Interviewer: A tyrosine in a loop, just ahead of a helix, stands out on this face of the target, a PadR family transcriptional regulator from Xanthomonadales.

The target reads: MMSHEDNSLGAARRSQLLKGLAELAVLSAMRDGPQYGLSIVDRLKQEAGLDVAEGSIYPLLHRLEKAGSVRAEWLLVDGERPRKYYELTDSGRSDLAAVTNEWSRISRSLTEFLQRRVRHDAK

The starting nanobody reads: QVQLQESGGGLVQPGGSLRLSCAASGFASKYRAMRWYRQAPGEEREFVAFIFRQLGRTNYADSVKGRFTISRDNGKNTLYLQMNSLKPEDTAVYFCVAQDKPRSISWGQGTQVTVSS

Predicted starting complex, target first:
Amino acid sequence: MMSHEDNSLGAARRSQLLKGLAELAVLSAMRDGPQYGLSIVDRLKQEAGLDVAEGSIYPLLHRLEKAGSVRAEWLLVDGERPRKYYELTDSGRSDLAAVTNEWSRISRSLTEFLQRRVRHDAK
Amino acid sequence: QVQLQESGGGLVQPGGSLRLSCAASGFASKYRAMRWYRQAPGEEREFVAFIFRQLGRTNYADSVKGRFTISRDNGKNTLYLQMNSLKPEDTAVYFCVAQDKPRSISWGQGTQVTVSS
Repeated sequence: MMSHEDNSLGAARRSQLLKGLAELAVLSAMRDGPQYGLSIVDRLKQEAGLDVAEGSIYPLLHRLEKAGSVRAEWLLVDGERPRKYYELTDSGRSDLAAVTNEWSRISRSLTEFLQRRVRHDAK
Repeated sequence: QVQLQESGGGLVQPGGSLRLSCAASGFASKYRAMRWYRQAPGEEREFVAFIFRQLGRTNYADSVKGRFTISRDNGKNTLYLQMNSLKPEDTAVYFCVAQDKPRSISWGQGTQVTVSS
């Protein structure tokens, strides 16, 4: 009971952080060239520890495509279903670089702030 | 079962050149995406170059642009990495990677490249 309440507060905060980071993570997964949507899901889980549901990845990719950050191409291979690849546009690479720089600055500043000594009670 | 075999690694002086090859056995003609990665001792693996047959696109890590060229021999199912103007920081094990389906990724065993005076 008590652990569920504690985990609930931590889970809610983690969920909020993950929402703000999902777009950055998805863009970052494509820095190595074009990716299948499912490859992005696997990379996020294995490399960043982020569980993005398969049903959530495609709406996010669609929004990025409409924003001009990502382009998609259908690829045909004989005897197989067409598969959709996603890659960063030039605009998407610029967005990734800018957001990565901001994240680096924010995370460093926040880490330093969080590590400042807490004032001890006077005895 | 698909196998990737890298070759062409070795010791070379700074400013020198090497050409890496990756032979793909089995159903290699179906691979849509092929890549080179490298891993220096104690480092995470690093993307080097990408080639995508149907889109006619290549892509390179910034650290190798203008010096490395990825290419593919359609007749031999062989991936190449031409490495020119080699620097000590290019020292690493180089891996060939092929992807056919989103979750079907094959890695080679790697070939060592050492750039040292």

How should we read the results?

Designer: All structures and effects on binding are computed, and none has been checked by experiment. Numbering is sequential along each chain. Each trial mutates the template, the best design so far. That is initially the starting nanobody, whose placement on the target is uncertain.

Interviewer: What does Q54→S do in the binder's CDR2?

Designer: It is predicted to impair binding. Serine is shorter and still polar, but neither version docks reliably, so contacts cannot tell us why.

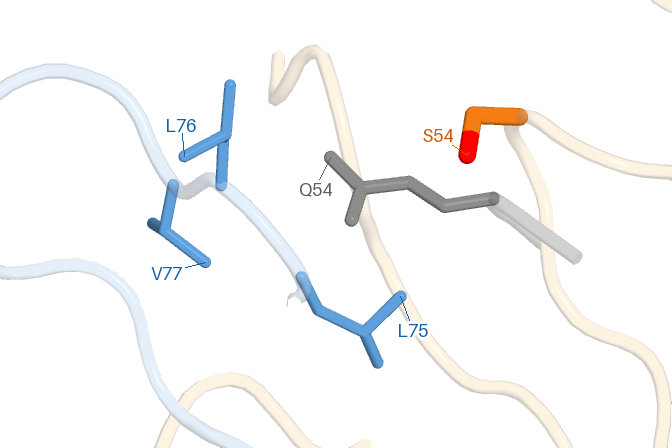
Q54→S with target L75, L76 and V77; in the close-ups, old side chains are gray, new ones orange and target residues blue. In every panel, a dashed line is a polar contact in that particular model; the description keeps to bonds found in a majority of the models.

Interviewer: And N59→K, in the same loop?

Designer: That is a predicted loss. A neutral amide gives way to a long, positive side chain, and the binder's placement remains unresolved.

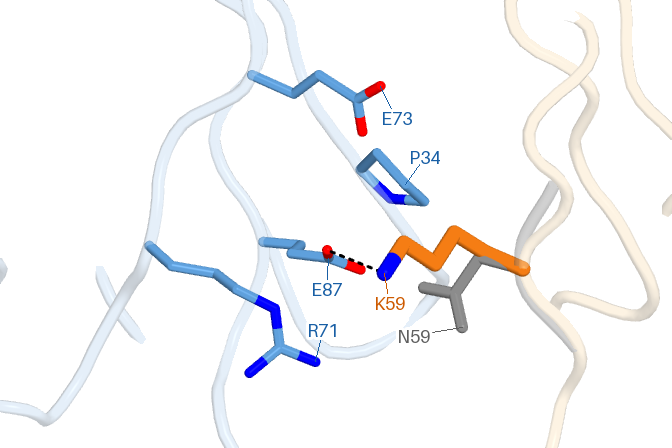
N59→K with target P34, R71, E73 and E87, the old binder laid onto the new pose.

Interviewer: What about K30→S/Q54→V?

Designer: The pair is predicted to impair binding. CDR1 sheds a charge and CDR2 gains a branched hydrophobic residue, with no dependable complex to explain either effect. We keep the template.

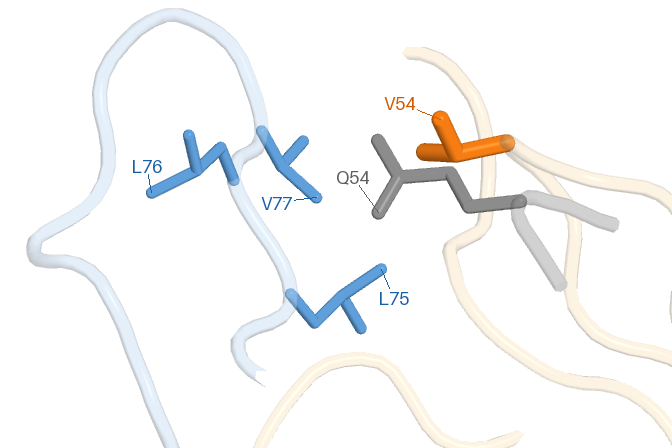
Q54→V with target L75, L76 and V77.

Interviewer: How does R32→Y/Q99→E fare?

Designer: Predicted binding is essentially unchanged. An aromatic ring in CDR1 and an acid in CDR3 make the binder less positive without settling where it sits, and neither is kept.

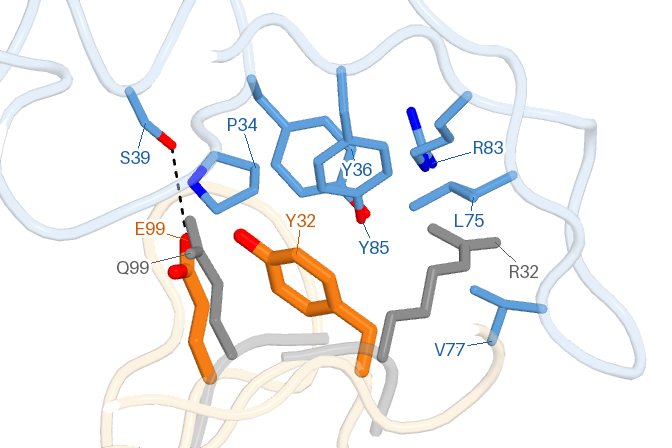
R32→Y/Q99→E with target Y36, S39, L75, V77 and R83.

Interviewer: What happens with F52→Y/R57→S in CDR2?

Designer: We get a predicted loss. One mutation adds a hydroxyl to a ring and the other removes a long, charged side chain. Docking is still too uncertain to supply a reason.

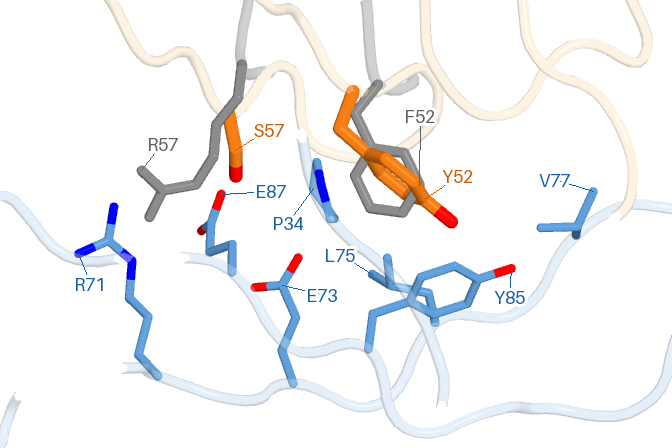
F52→Y/R57→S with target E73, L75, Y85 and E87.

Interviewer: And A33→I in CDR1?

Designer: It is predicted to improve binding, and it becomes the template. A well-defined complex emerges, with the binder's I33 resting against target P34. Isoleucine offers more nonpolar surface than alanine, which plausibly helps it nestle against the proline ring.

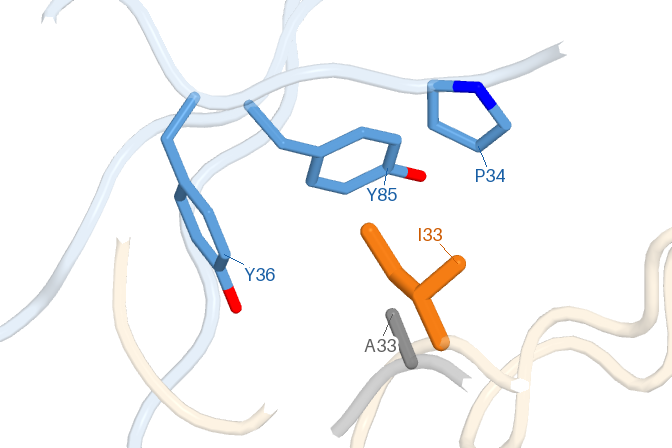
A33→I with target P34, Y36 and Y85.

Interviewer: What does K30→F/R32→F/I33→W/R35→Y do to that loop?

Designer: It brings a predicted loss. In the template, binder K30 has no lasting partner, R32 lies against target L75 and V77 near the like-charged R83, and binder R35 hydrogen-bonds to the backbone of target D32 and P34. With the aromatic replacements, the docking becomes unreliable. Crowding around P34 is possible, but no single mutation can be blamed.

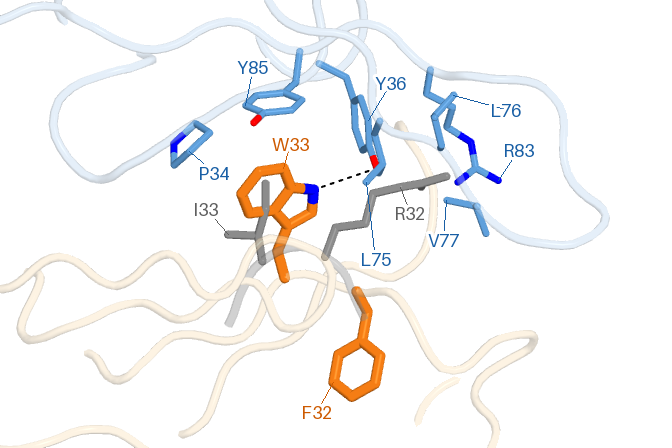
I33→W and R32→F with target P34, Y36, L75, V77 and R83.

Interviewer: How about I33→T/N59→P/K101→E/R103→K?

Designer: The predicted loss is large, and the binder no longer settles in place. Its N59 and K101 only graze the target, but I33 covers target P34, and binder R103 in CDR3 forms salt bridges with target D42 and E54. A more polar threonine and a lysine with fewer hydrogen-bond donors might weaken those contacts, though the proline or the charge reversal could also contribute.

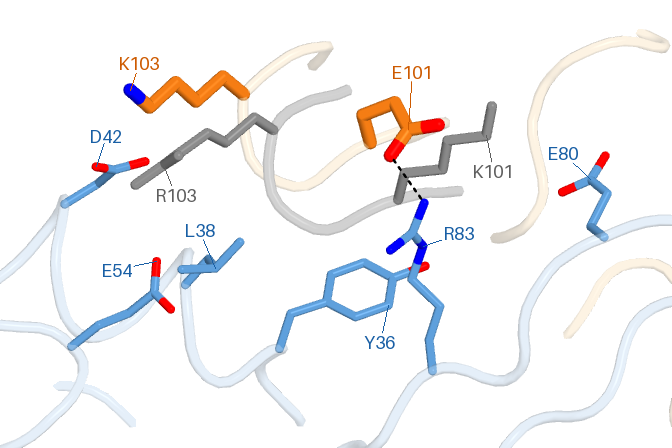
R103→K and K101→E with target Y36, L38, D42, E54 and R83.

Interviewer: What comes of F52→Y/R57→Y?

Designer: It is predicted to impair binding severely, leaving no trustworthy complex. Binder F52 normally lies against target L75 and Y85. Binder R57, despite the nearby positive charge of target R71, forms salt bridges with E73 and E87 and a hydrogen bond to Y85. Tyrosine cannot make those salt bridges, a plausible cost, although the added hydroxyl at 52 is never tested alone.

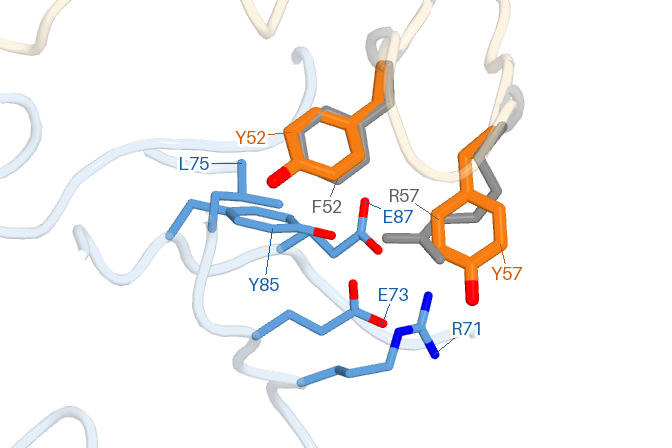
R57→Y/F52→Y with target E73, L75, Y85 and E87, the variant laid onto the earlier design's pose.

Interviewer: And R32→S/R35→Y/R57→K/D100→N?

Designer: This is a large predicted loss, with the placement again in doubt. The mutations replace all the binder arginines just discussed in CDR1 and CDR2, along with D100, whose backbone hydrogen-bonds to target Y36. Neither keeping the charge at 57 nor removing the acid near target E80 is enough to sustain this combination.

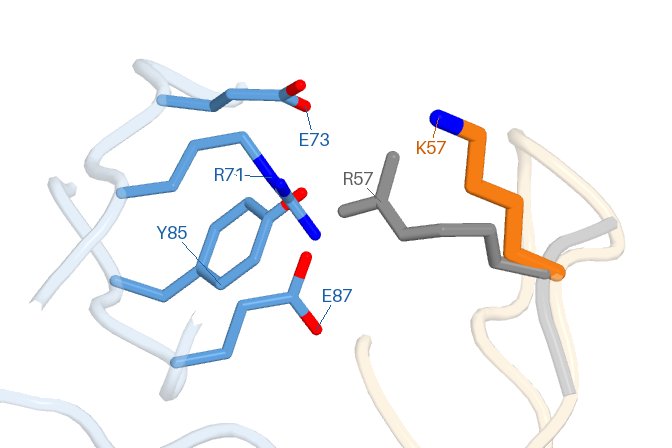
R57→K with target R71, E73, Y85 and E87, the variant laid onto the earlier design's pose.

Interviewer: What does R35→W do alone?

Designer: It is predicted to impair binding, and the docking turns uncertain. Arginine can reach the backbone of target D32 and P34 with a flexible, donor-rich side chain. A rigid indole probably cannot reproduce those hydrogen bonds, which appear to matter in this template.

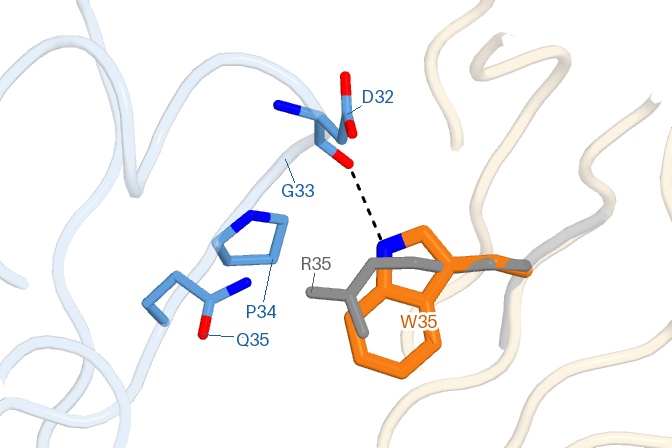
R35→W with target D32, G33, P34 and Q35.

Interviewer: How does R35→M/F52→V/L55→I/N59→S turn out?

Designer: A large loss is predicted, with no clear binding position. Methionine lacks arginine's hydrogen-bond donors, and valine offers target L75 and Y85 less surface than phenylalanine. Binder L55 and N59 make only glancing contact beforehand. The individual effects cannot be separated.

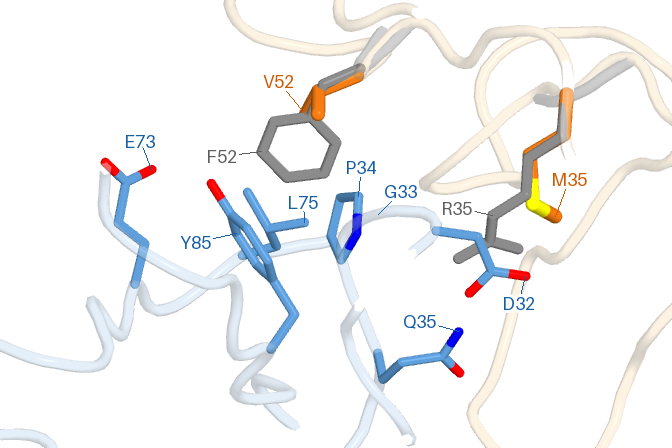
R35→M and F52→V with target D32, P34, L75 and Y85, the variant laid onto the earlier design's pose.

Interviewer: What about K30→Y/F52→V/L55→N/R103→H?

Designer: There is no appreciable change in predicted binding, so the template stays. Binder V52 keeps target Y85 but loses L75, and binder H103 trades arginine's salt bridges for a hydrogen bond to target D42. Meanwhile, binder Y30 meets target V77, binder N55 hydrogen-bonds to target E73, and binder I33 picks up target L75. The new contacts may offset the lost ones, so neither F52 nor R103 looks indispensable.

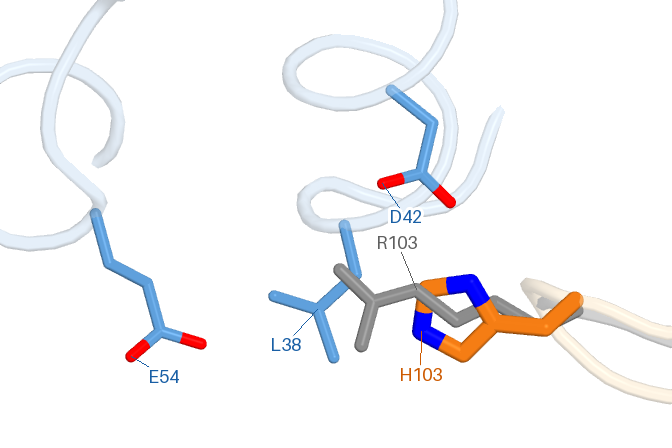
R103→H with target L38, D42 and E54.

Interviewer: And Q99→N/K101→P in CDR3?

Designer: That gives a large predicted gain and a new template. Binder N99 preserves glutamine's packing against target Y36 and its hydrogen bond to S39. Binder P101 sits against target Y36 and R83, which lysine only brushes. Proline may stiffen the loop while removing a positive charge near R83, though the two mutations are not tested separately.

The whole binder also shifts. Its S29 and K30 now hydrogen-bond to target E80, and K30 reaches the backbone of target D78, while binder R32 moves away from target L75 and the like-charged R83.

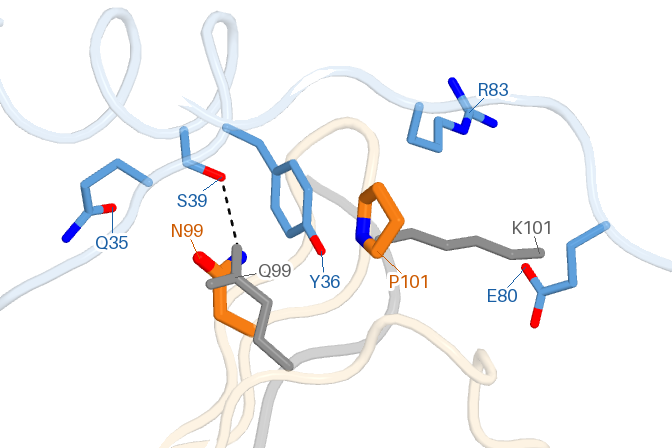
Q99→N/K101→P with target Y36, S39, E80 and R83.

Interviewer: What does Y31→M/R35→Y/F52→I/R103→K do?

Designer: It is predicted to impair binding greatly, although the complex stays well defined. Binder M31 retains much of tyrosine's packing but loses the hydrogen bonds to the backbone of target L75, V77 and R81. Binder I52 loses target L75, and binder K103 keeps the salt bridge to target E54 but not D42. Binder Y35 gives up target D32, bonding to P34 and Q35. The lost polar contacts may add up, despite a new hydrogen bond from binder N99 to target Q35.

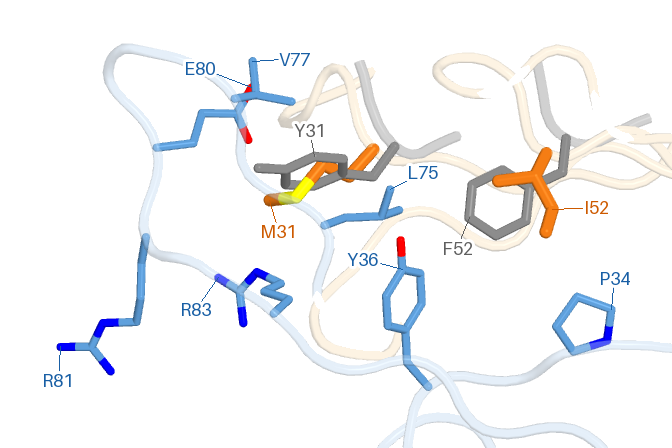
Y31→M and F52→I with target P34, Y36, L75, V77, R81 and R83.

Interviewer: How about K30→Y/Y31→L/F50→S/N99→L?

Designer: The result is a large predicted loss, and the binder's position becomes unclear. Each replaced residue has target partners: V77, D78 and E80 for binder K30, G33 and P34 for binder F50, and Y36 and S39 for binder N99. Leucine at 31, like methionine, lacks the hydroxyl to bond with the target backbone. That hints at a role for tyrosine, but both trials change several positions.

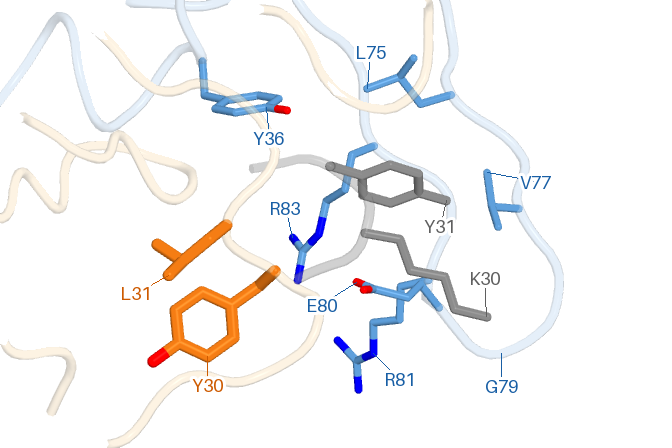
Y31→L and K30→Y with target Y36, L75, V77, E80 and R83, the variant laid onto the earlier design's pose.

Interviewer: And K30→S/R35→W/S104→G/I105→W?

Designer: This set is predicted to improve binding and is carried forward. Where isoleucine touches target S39, binder W105 lies along the helix against R43 and Q46, hydrogen-bonding to Q46 and E47. Binder S104 has no steady partner, whereas G104 bonds through its backbone to target S39 and D42, perhaps because glycine lets the loop approach closely. Binder S30 keeps a hydrogen bond to target E80, while binder S29 loses its own and N99 loses its bond to target S39.

Binder W35 only skims the target. Since R35→W alone is a predicted loss in the earlier template, it may simply be tolerated here, with the added CDR3 contacts compensating.

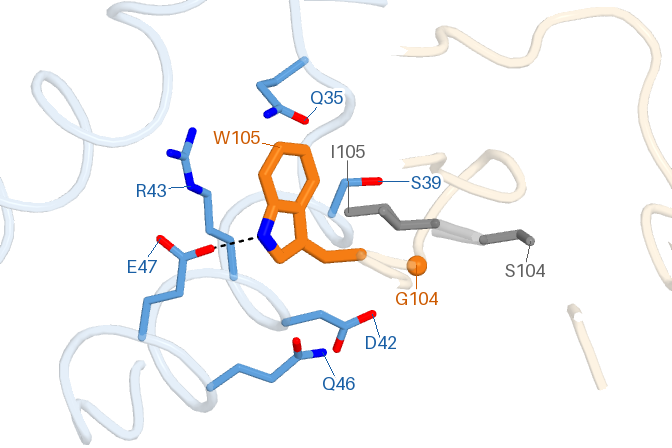
I105→W and S104→G with target S39, D42, R43, Q46 and E47.

Interviewer: Which design comes out best overall?

Designer: This one, carrying K30→S/A33→I/R35→W/Q99→N/K101→P/S104→G/I105→W. It has a confidently modeled interface and a large predicted gain over the start.

Its sequence is: QVQLQESGGGLVQPGGSLRLSCAASGFASSYRIMWWYRQAPGEEREFVAFIFRQLGRTNYADSVKGRFTISRDNGKNTLYLQMNSLKPEDTAVYFCVANDPPRGWSWGQGTQVTVSS

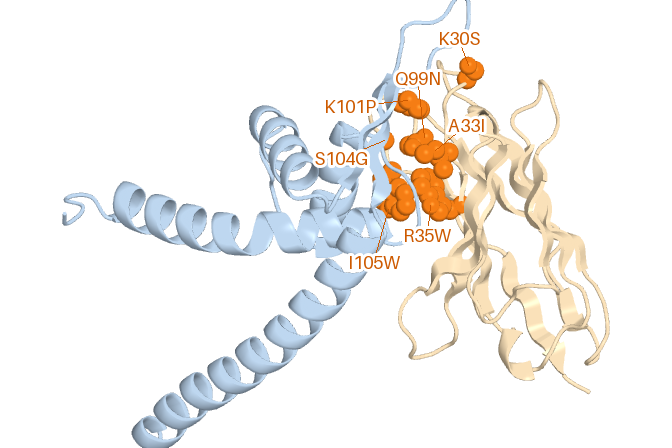
The whole final complex, with the target pale blue, the binder pale orange and side chains that differ from the start as orange spheres.

Interviewer: So what does this target want from a binder?

Designer: The predictions favor nonpolar cover for target P34 and Y36, supplied by binder I33, F50 and P101, with only I33 supported by a single mutation. Target L75, V77 and Y85 suit hydrophobic neighbors such as binder Y31, F52 and L55, with tyrosine at 31 also bonding to the target backbone. Positive side chains at binder 57 and 103 complement target E87 and the D42 and E54 pair, respectively. Along the helix, the models favor a compact residue at binder 104 and a large aromatic donor at 105.

They argue against filling CDR1 with aromatics, stripping the hydroxyl from binder 31, or giving up salt bridges and backbone hydrogen bonds without compensating contacts. Most of that evidence comes from combined mutations, so it applies more firmly to the combinations than to any one residue.